Nanobody edits against a bacterial RNA methyltransferase

An aspartate on a helix stood out in the target site, a charged side chain on a surface that also offered prolines, a glycine and exposed backbone. The target was an RNA methyltransferase from an unclassified bacterium, possibly just one domain of it, and the binder was a nanobody. All structures and binding effects described here were computed, not measured.

Target sequence: MPLPAYALLDNIRSVWNVGSMFRTADAAGLSGLFLTGMTATPPRKDMEKTALGATLSVPWDYWQDSAVAAREIQARGLPLVALEQAPGAQAWDSFDFPFPHCFVVGHEVRGVRPEILDIADHIVEIPMFGTKQSLNVAVSFGILAYQVRRRWLESQA

Starting nanobody sequence: QVQLQESGGGLVQAGGSLRLSCAASGNVFRINIAGWYRQAPGKERELVASINSAGKTNYADSVKGRFTISRDNAKNTVYLQMNSLKPEDTAVYYCAALITLLDPSGNPLDRAINYWGQGTQVTVSS

Predicted structure:
């Protein structure tokens, strides 16, 4: 059954990461992806190396400006849940996700754009316990997508 | 390079008040989100209050009605007004802020980074 959750890809740099996130979105059953700004869109041969056909099964739409997309998503009644380290961010594994929602992942270096962080309804974080300050965005996406799937399954029991 | 400097901590009797300040210095364009955390000896750090760029606030249940977070954007400073202090409020208080930086040319970067202050001790005597 489709998960009533979407993801906004805020200016993702790497085509490999985009393909990986398509594959994960398919596996977790996300309702769709919003590809924004510099984020590569299907069809692309290099993207398919990691997407493995998921670009055909996962609905997606493209927006040139990620902040415009974010505001439109909110206007459609989808709270934004930004994945970022920030004051007041809630832990990824204890946050009570609203359903439906759209979560946001950001640029590999810059993170989620400040304009989106300013309007996000919620911010969640994955705490770091080692020497690194962040995870690869496709890895973070996978962690969050499956936590969202888990919380949805729990809410349906 | 950005630095957060807390001030205003100290020793106060129960029922008293303190006002903490957190000033951001360096290549700051804007504080997007700021918060105060506290950590008592032997306990985990906990969020006390947070405030975003629009002025929306959140508070821990244990401080609601007693503490007020505020900000002065012109001074790049965040405040925590602490009233009706209790001995259980004794902790090191830390400022944290998600800050949009300036590049060397003075333009805002399309990036924000979370910074932490070094902490200020608040001790509430009974």

Numbering runs sequentially along each chain and follows no antibody scheme. The aspartate was target D118, which at the start formed a salt bridge with binder R30 and hydrogen bonds with binder N32 and S53. Binder I33 and A96 rested on target P87, framework residues Y37 and L47 met target G88, and binder D110 and R111 lay against target R110. Each step was compared with the parent sequence, meaning the best design up to that point.

Step 1, S53R in CDR2, was predicted to be strongly advantageous. The serine had hydrogen-bonded to target D118, whereas the arginine lay against that residue and made a backbone-to-backbone hydrogen bond with it. Binder N52 and A54 also engaged D118, and N52 bonded to the backbone of target A120. The arginine formed no salt bridge, so the benefit probably came from a closer seating of the whole loop. This variant became the parent sequence.

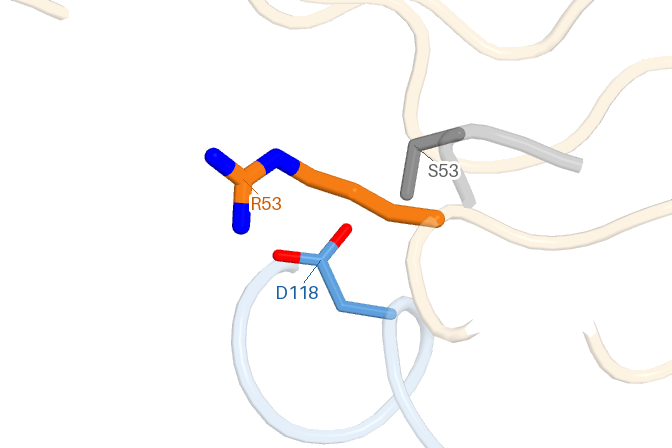
S53R beside target D118, with the old side chain in gray, the new one in orange and the target in blue. Throughout, dashed lines are the polar contacts of just the one model drawn; only those that persist from model to model count as bonds in the text.

Step 2 combined N58S in CDR2 with T100E in CDR3 and was predicted to be severely damaging. Position 58 lost its faint contact with target D121 and H122, while the glutamate pressed on target P114, which threonine had only grazed. Binder R53 gained a salt bridge to target D118, but R30 and N32 lost their bonds to it. An added acid may suit this already acidic stretch poorly, though the edits were not separated.

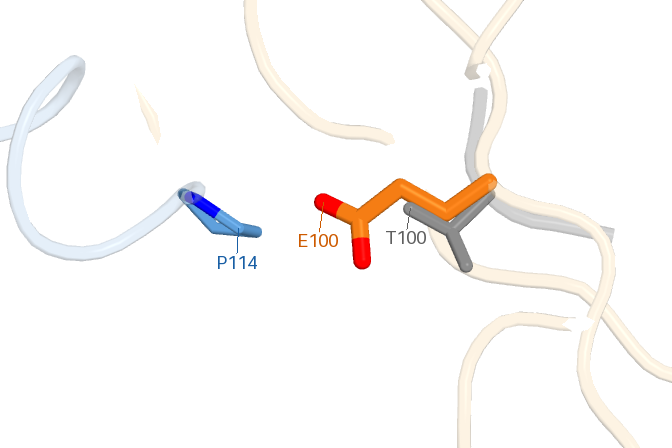
T100E near target P114, with the old binder superimposed on the new pose.

In step 3, R30K in CDR1 and D110Y in CDR3 were together predicted to be highly damaging. Lysine kept the positive charge but not the salt bridge to target D118, and only brushed P114. Tyrosine still lay against target R110 but could not pair with its charge. Binder N32 and N52 also lost contacts around D118, so both ends of the interface appeared weakened.

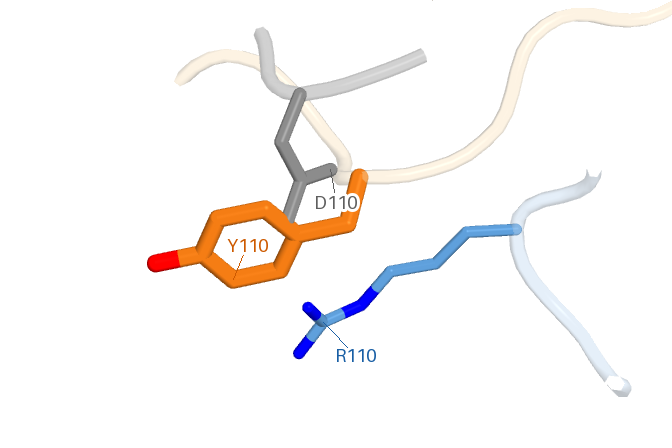
D110Y beside target R110.

For step 4, R53N with A54K in CDR2, the prediction was heavily damaging. Asparagine still leaned on target D118, but both edited positions lost their backbone hydrogen bonds to it. The lysine also gave up alanine's contact with target I119, and binder N52 lost its bond to A120. Either edit could have unseated the loop.

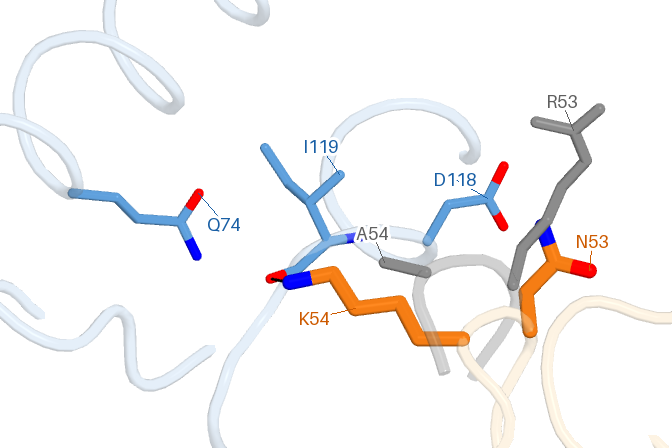
R53N and A54K with target Q74, D118 and I119.

Step 5 paired A34I in CDR1 with L98I in CDR3, a combination predicted to be severely damaging. Both original residues had lightly touched target P87, and the leucine also reached A86 and L117. The variant could not be placed reliably on the target. Branching close to the backbone may have disturbed the nanobody's own packing, but there were no dependable contacts to check this against.

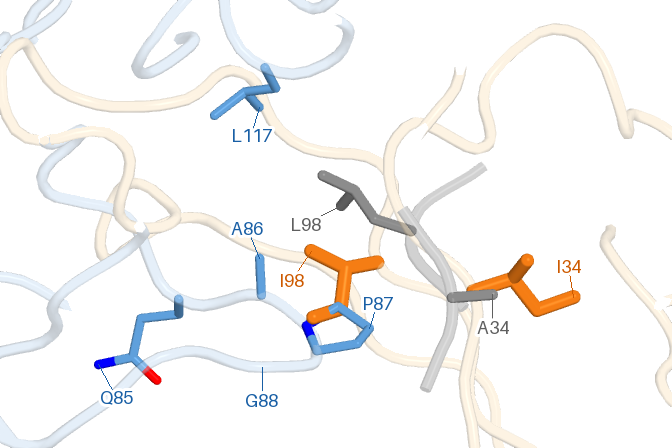
A34I and L98I superimposed on the earlier pose, near target Q85, A86, P87, G88 and L117.

Step 6, R53K in CDR2 with L98V in CDR3, was predicted to be damaging. Lysine reproduced the arginine's contacts with target D118, and valine sat more firmly on A86 and P87 than leucine had. Binder K56 gained a salt bridge to target D121, while binder N114 lost its hydrogen bond to the backbone of target Q85. With so much kept or gained, the contacts did not readily explain the decline.

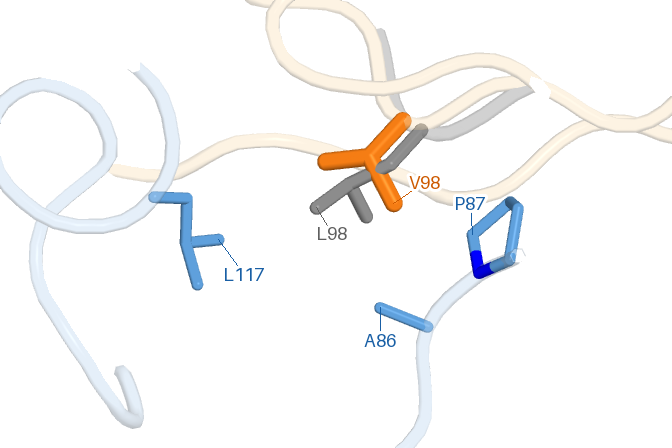
L98V with target A86, P87 and L117.

G35L in CDR1 and N52A in CDR2 made up step 7 and were predicted to be very damaging. Alanine could not make the asparagine's hydrogen bonds to the backbone of target D118 and A120. Leucine lost the glycine's light contact with target P87, and binder I33 and A96 came away from that proline while L47 moved from target G88 to Q90. The pattern suggested that added bulk had displaced the binder just as a polar anchor was removed.

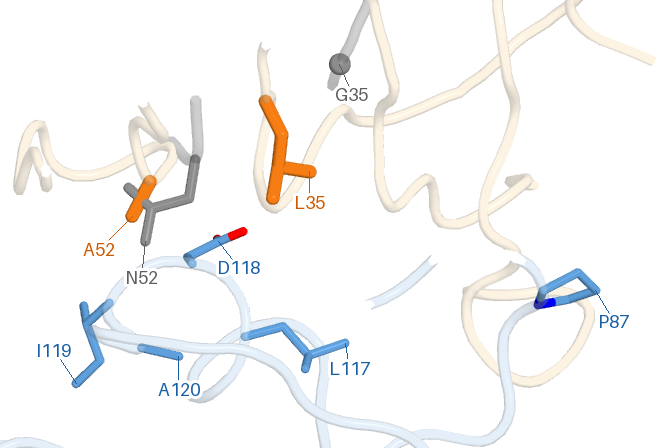
G35L and N52A with target P87, L117, D118, I119 and A120.

Step 8 brought R30D in CDR1 and A54I in CDR2, which were predicted to be tolerated, with no clear change. Position 30 lost its salt bridge and left the target. Isoleucine rested on target D118 but lacked alanine's backbone bond and I119 contact. Binder R53 took over the salt bridge to D118 and K56 bonded to the backbone of target A120, which may have compensated. The parent sequence was kept.

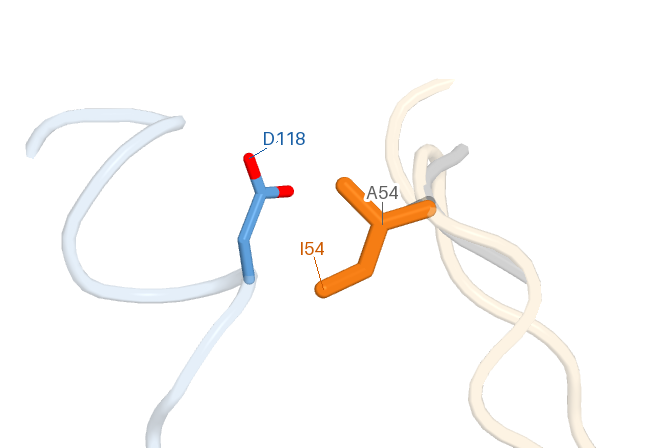
A54I beside target D118, with the old binder superimposed on the new pose.

In step 9, N32D in CDR1 was predicted to be damaging. The asparagine had hydrogen-bonded to target D118, whereas the aspartate only skimmed P114. Binder R30 lost its salt bridge, although R53 gained one. Replacing an amide that can donate a hydrogen bond with an acid of similar shape plausibly turned attraction to D118 into repulsion.

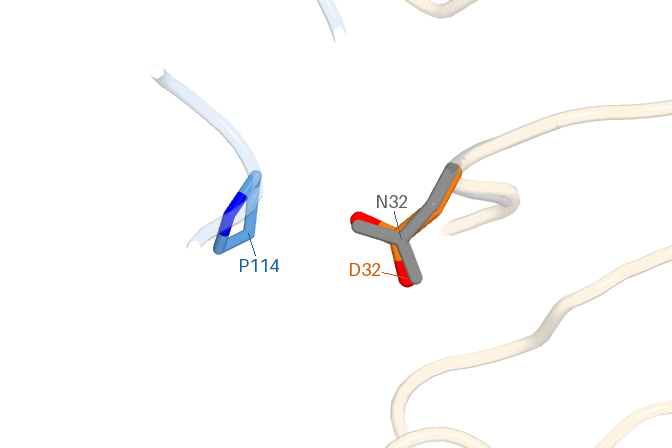
N32D near target P114, with the old binder superimposed on the new pose.

A54S in CDR2 and N114V in CDR3, step 10, were predicted to be tolerated, leaving the design about level. Serine kept alanine's contacts with target D118 and I119 and added a hydrogen bond to the D118 backbone. Valine exchanged the asparagine's bond to target Q85 for nonpolar contact with P87, and binder K56 paired with target D121. Gains and losses seemed to balance, and neither edit was carried forward.

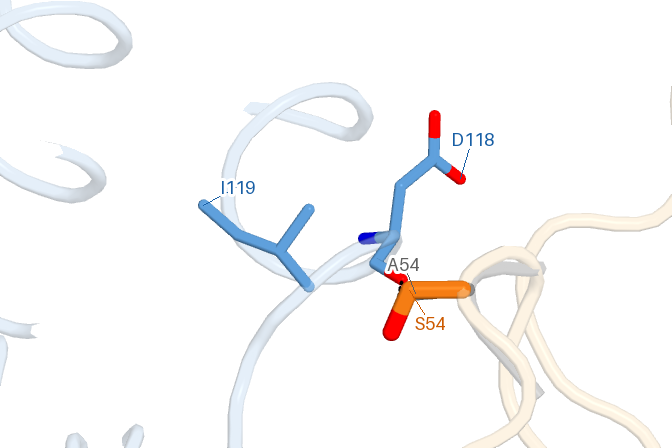
A54S with target D118 and I119.

Step 11, R30I in CDR1, was predicted to be damaging. The salt bridge to target D118 gave way to a glancing contact with P114, and binder N32 and N52 lost contacts around the aspartate. A salt bridge from binder R53 and new backbone bonds from CDR3 to target V109 and R110 apparently did not make up for this.

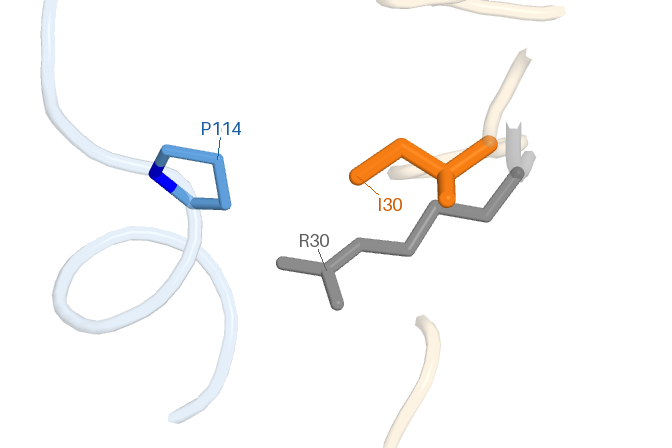
R30I near target P114, with the old binder superimposed on the new pose.

Step 12 joined A34I in CDR1 to D110Q in CDR3, and the pair was predicted to be damaging. Neither new side chain stayed in contact with the target, so the light touch on P87 and the salt bridge to target R110 both disappeared. Binder N114 shifted from target Q85 to P87. The lost charge pair was a plausible cause, as in step 3. Since A34I still allowed a modelled complex here, L98I probably contributed to the result of step 5.

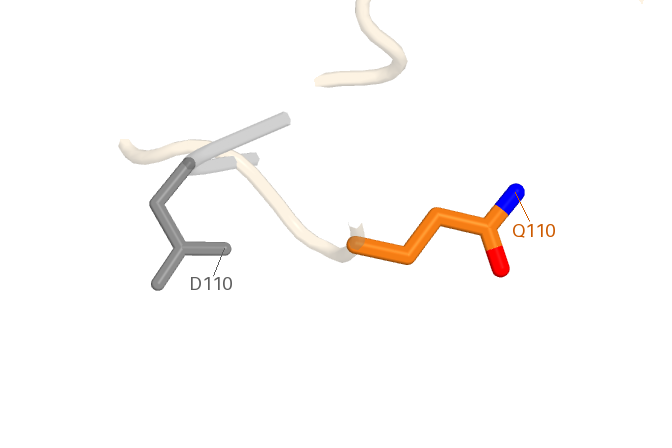
D110Q, with the old binder superimposed on the new pose and no target residue close enough to be drawn.

The prediction for step 13, R53H in CDR2, was that it would be tolerated, with little difference either way. Histidine lay against target D118 without the arginine's backbone bond, and binder I33 gained contact with target L117. This suggested that covering D118 mattered more at position 53 than carrying a full positive charge. The parent sequence kept its arginine.

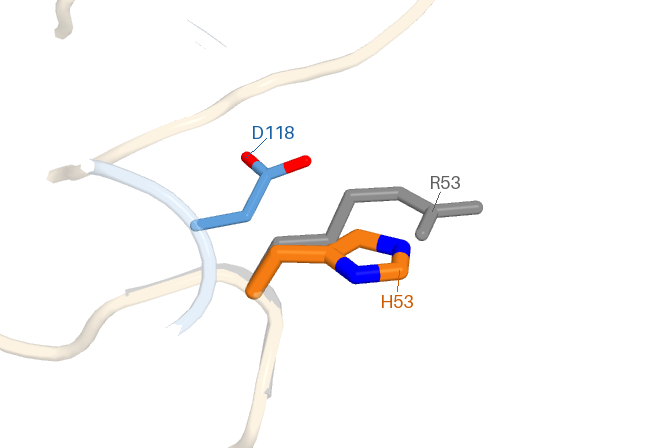
R53H beside target D118.

L98P in CDR3, step 14, was predicted to be severely damaging. The leucine had made only light contact with target A86, P87 and L117, yet the proline variant had no reliable placement. Proline restricts the backbone and removes its amide hydrogen, so it may have distorted the base of CDR3.

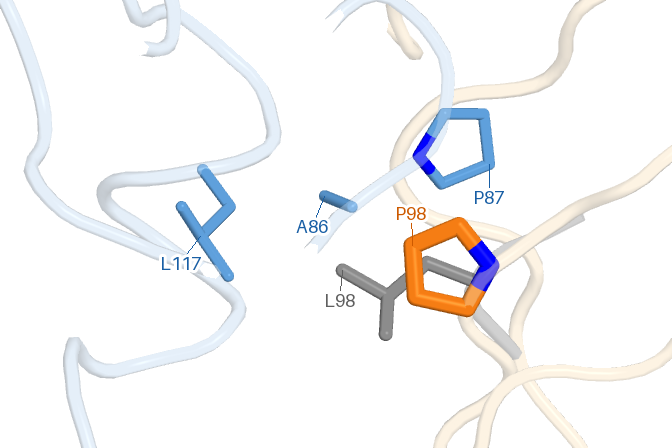
L98P superimposed on the earlier pose, near target A86, P87 and L117.

In step 15, L98D in CDR3 was predicted to be highly damaging. Again no dependable complex emerged. A charge would be poorly accommodated beside the nonpolar target residues A86, P87 and L117. Taken with the other variants at this position, the result suggested that leucine's shape and nonpolar character mattered more than its light contacts implied.

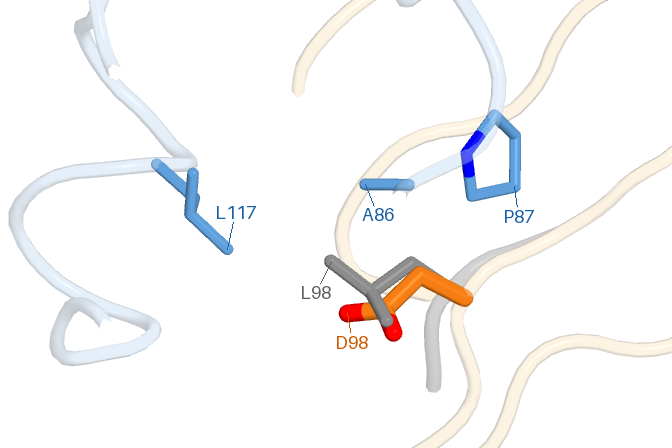
L98D with target A86, P87 and L117.

Step 16, R30Y in CDR1, was predicted to be damaging. Tyrosine lay against target D118 and hydrogen-bonded to it in place of the arginine's salt bridge, while binder R53 gained a salt bridge there. A neutral donor may be a poorer partner than arginine, although step 8 had shown that the loss of R30 could be absorbed in another context.

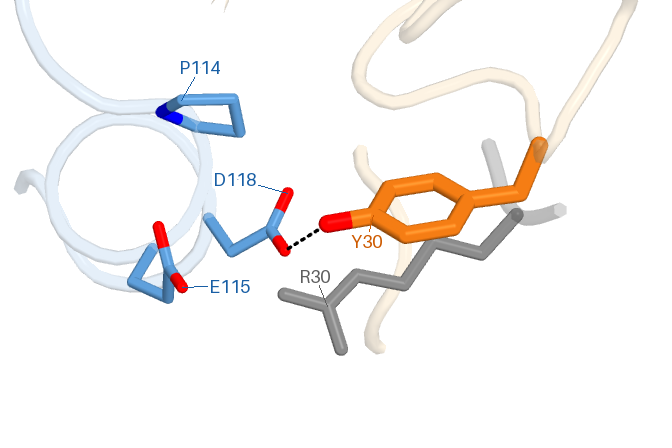
R30Y with target P114, E115 and D118.

Step 17 combined K56R in CDR2 with N114L in CDR3 and was predicted to be advantageous. Arginine rested on target D121 as lysine had, without forming a salt bridge. Leucine traded the hydrogen bond to the backbone of target Q85 for contact with P87, whose ring suits a nonpolar partner. Valine had made the same trade in step 10 with no net gain, so leucine's longer reach or the arginine's broader surface may have helped. Both edits entered the parent sequence.

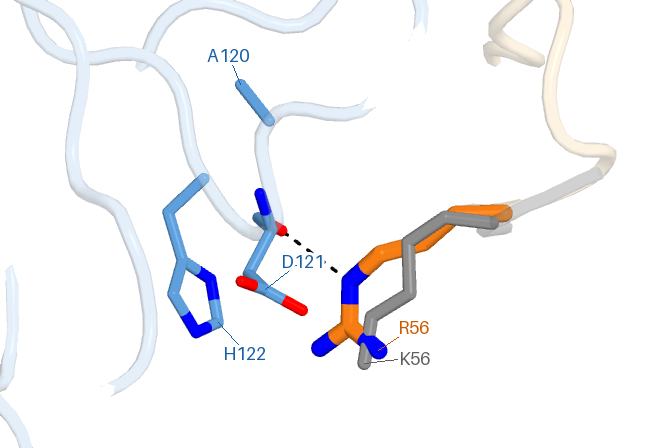
K56R with target A120, D121 and H122.

For step 18, N32Y in CDR1, the predicted effect was strongly damaging. Tyrosine kept contact with target P114 and pressed on D118, but lost the asparagine's hydrogen bond. The salt bridge from binder R30, the contact of I33 with target I123 and the bond from N52 to target A120 also vanished. The ring was probably too large for this position.

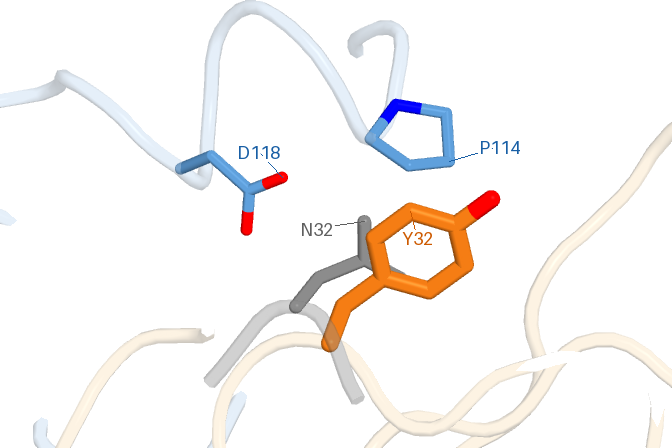
N32Y with target P114 and D118.

The best design overall came from step 17 and carried S53R, K56R and N114L. It was predicted to bind far better than the starting nanobody, with a confidently modelled interface.

Final nanobody sequence: QVQLQESGGGLVQAGGSLRLSCAASGNVFRINIAGWYRQAPGKERELVASINRAGRTNYADSVKGRFTISRDNAKNTVYLQMNSLKPEDTAVYYCAALITLLDPSGNPLDRAILYWGQGTQVTVSS

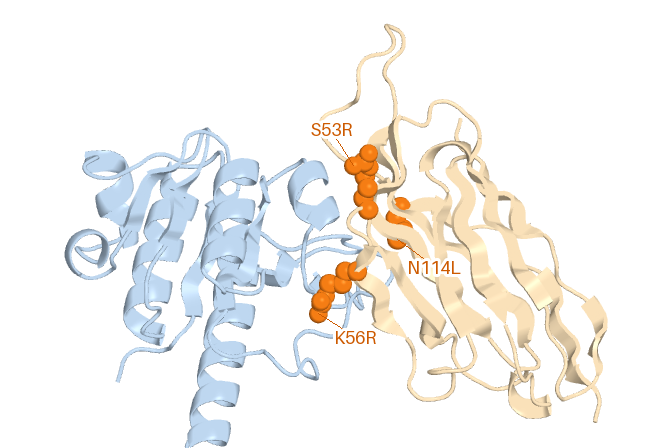
The final complex, with the target in pale blue, the binder in pale orange and the side chains that differ from the start as orange spheres.

The predictions favored a binder that surrounded target D118 and bonded to the nearby backbone. That meant arginine at binder position 30, a small neutral hydrogen-bond donor at 32, asparagine at 52, and arginine or histidine at 53. Alanine or serine at 54 preserved the backbone bond to D118 and the contact with I119. Around target P87 and G88, they favored nonpolar packing from binder I33, Y37, L47, A96 and L114, with leucine retained at 98. At the edges, the best design placed binder R56 against target D121 and binder D110 opposite target R110.

The predictions argued against an acid or a large ring at binder position 32, and against proline or an acid at 98. Bulk at 34 or 35, an acid at 100 and loss of the acid at 110 also looked unfavorable, though these were seen only in paired edits. New salt bridges often appeared in variants that were no better, so the safer guide was to keep the existing hydrogen bonds around D118 and the packing on P87 intact together.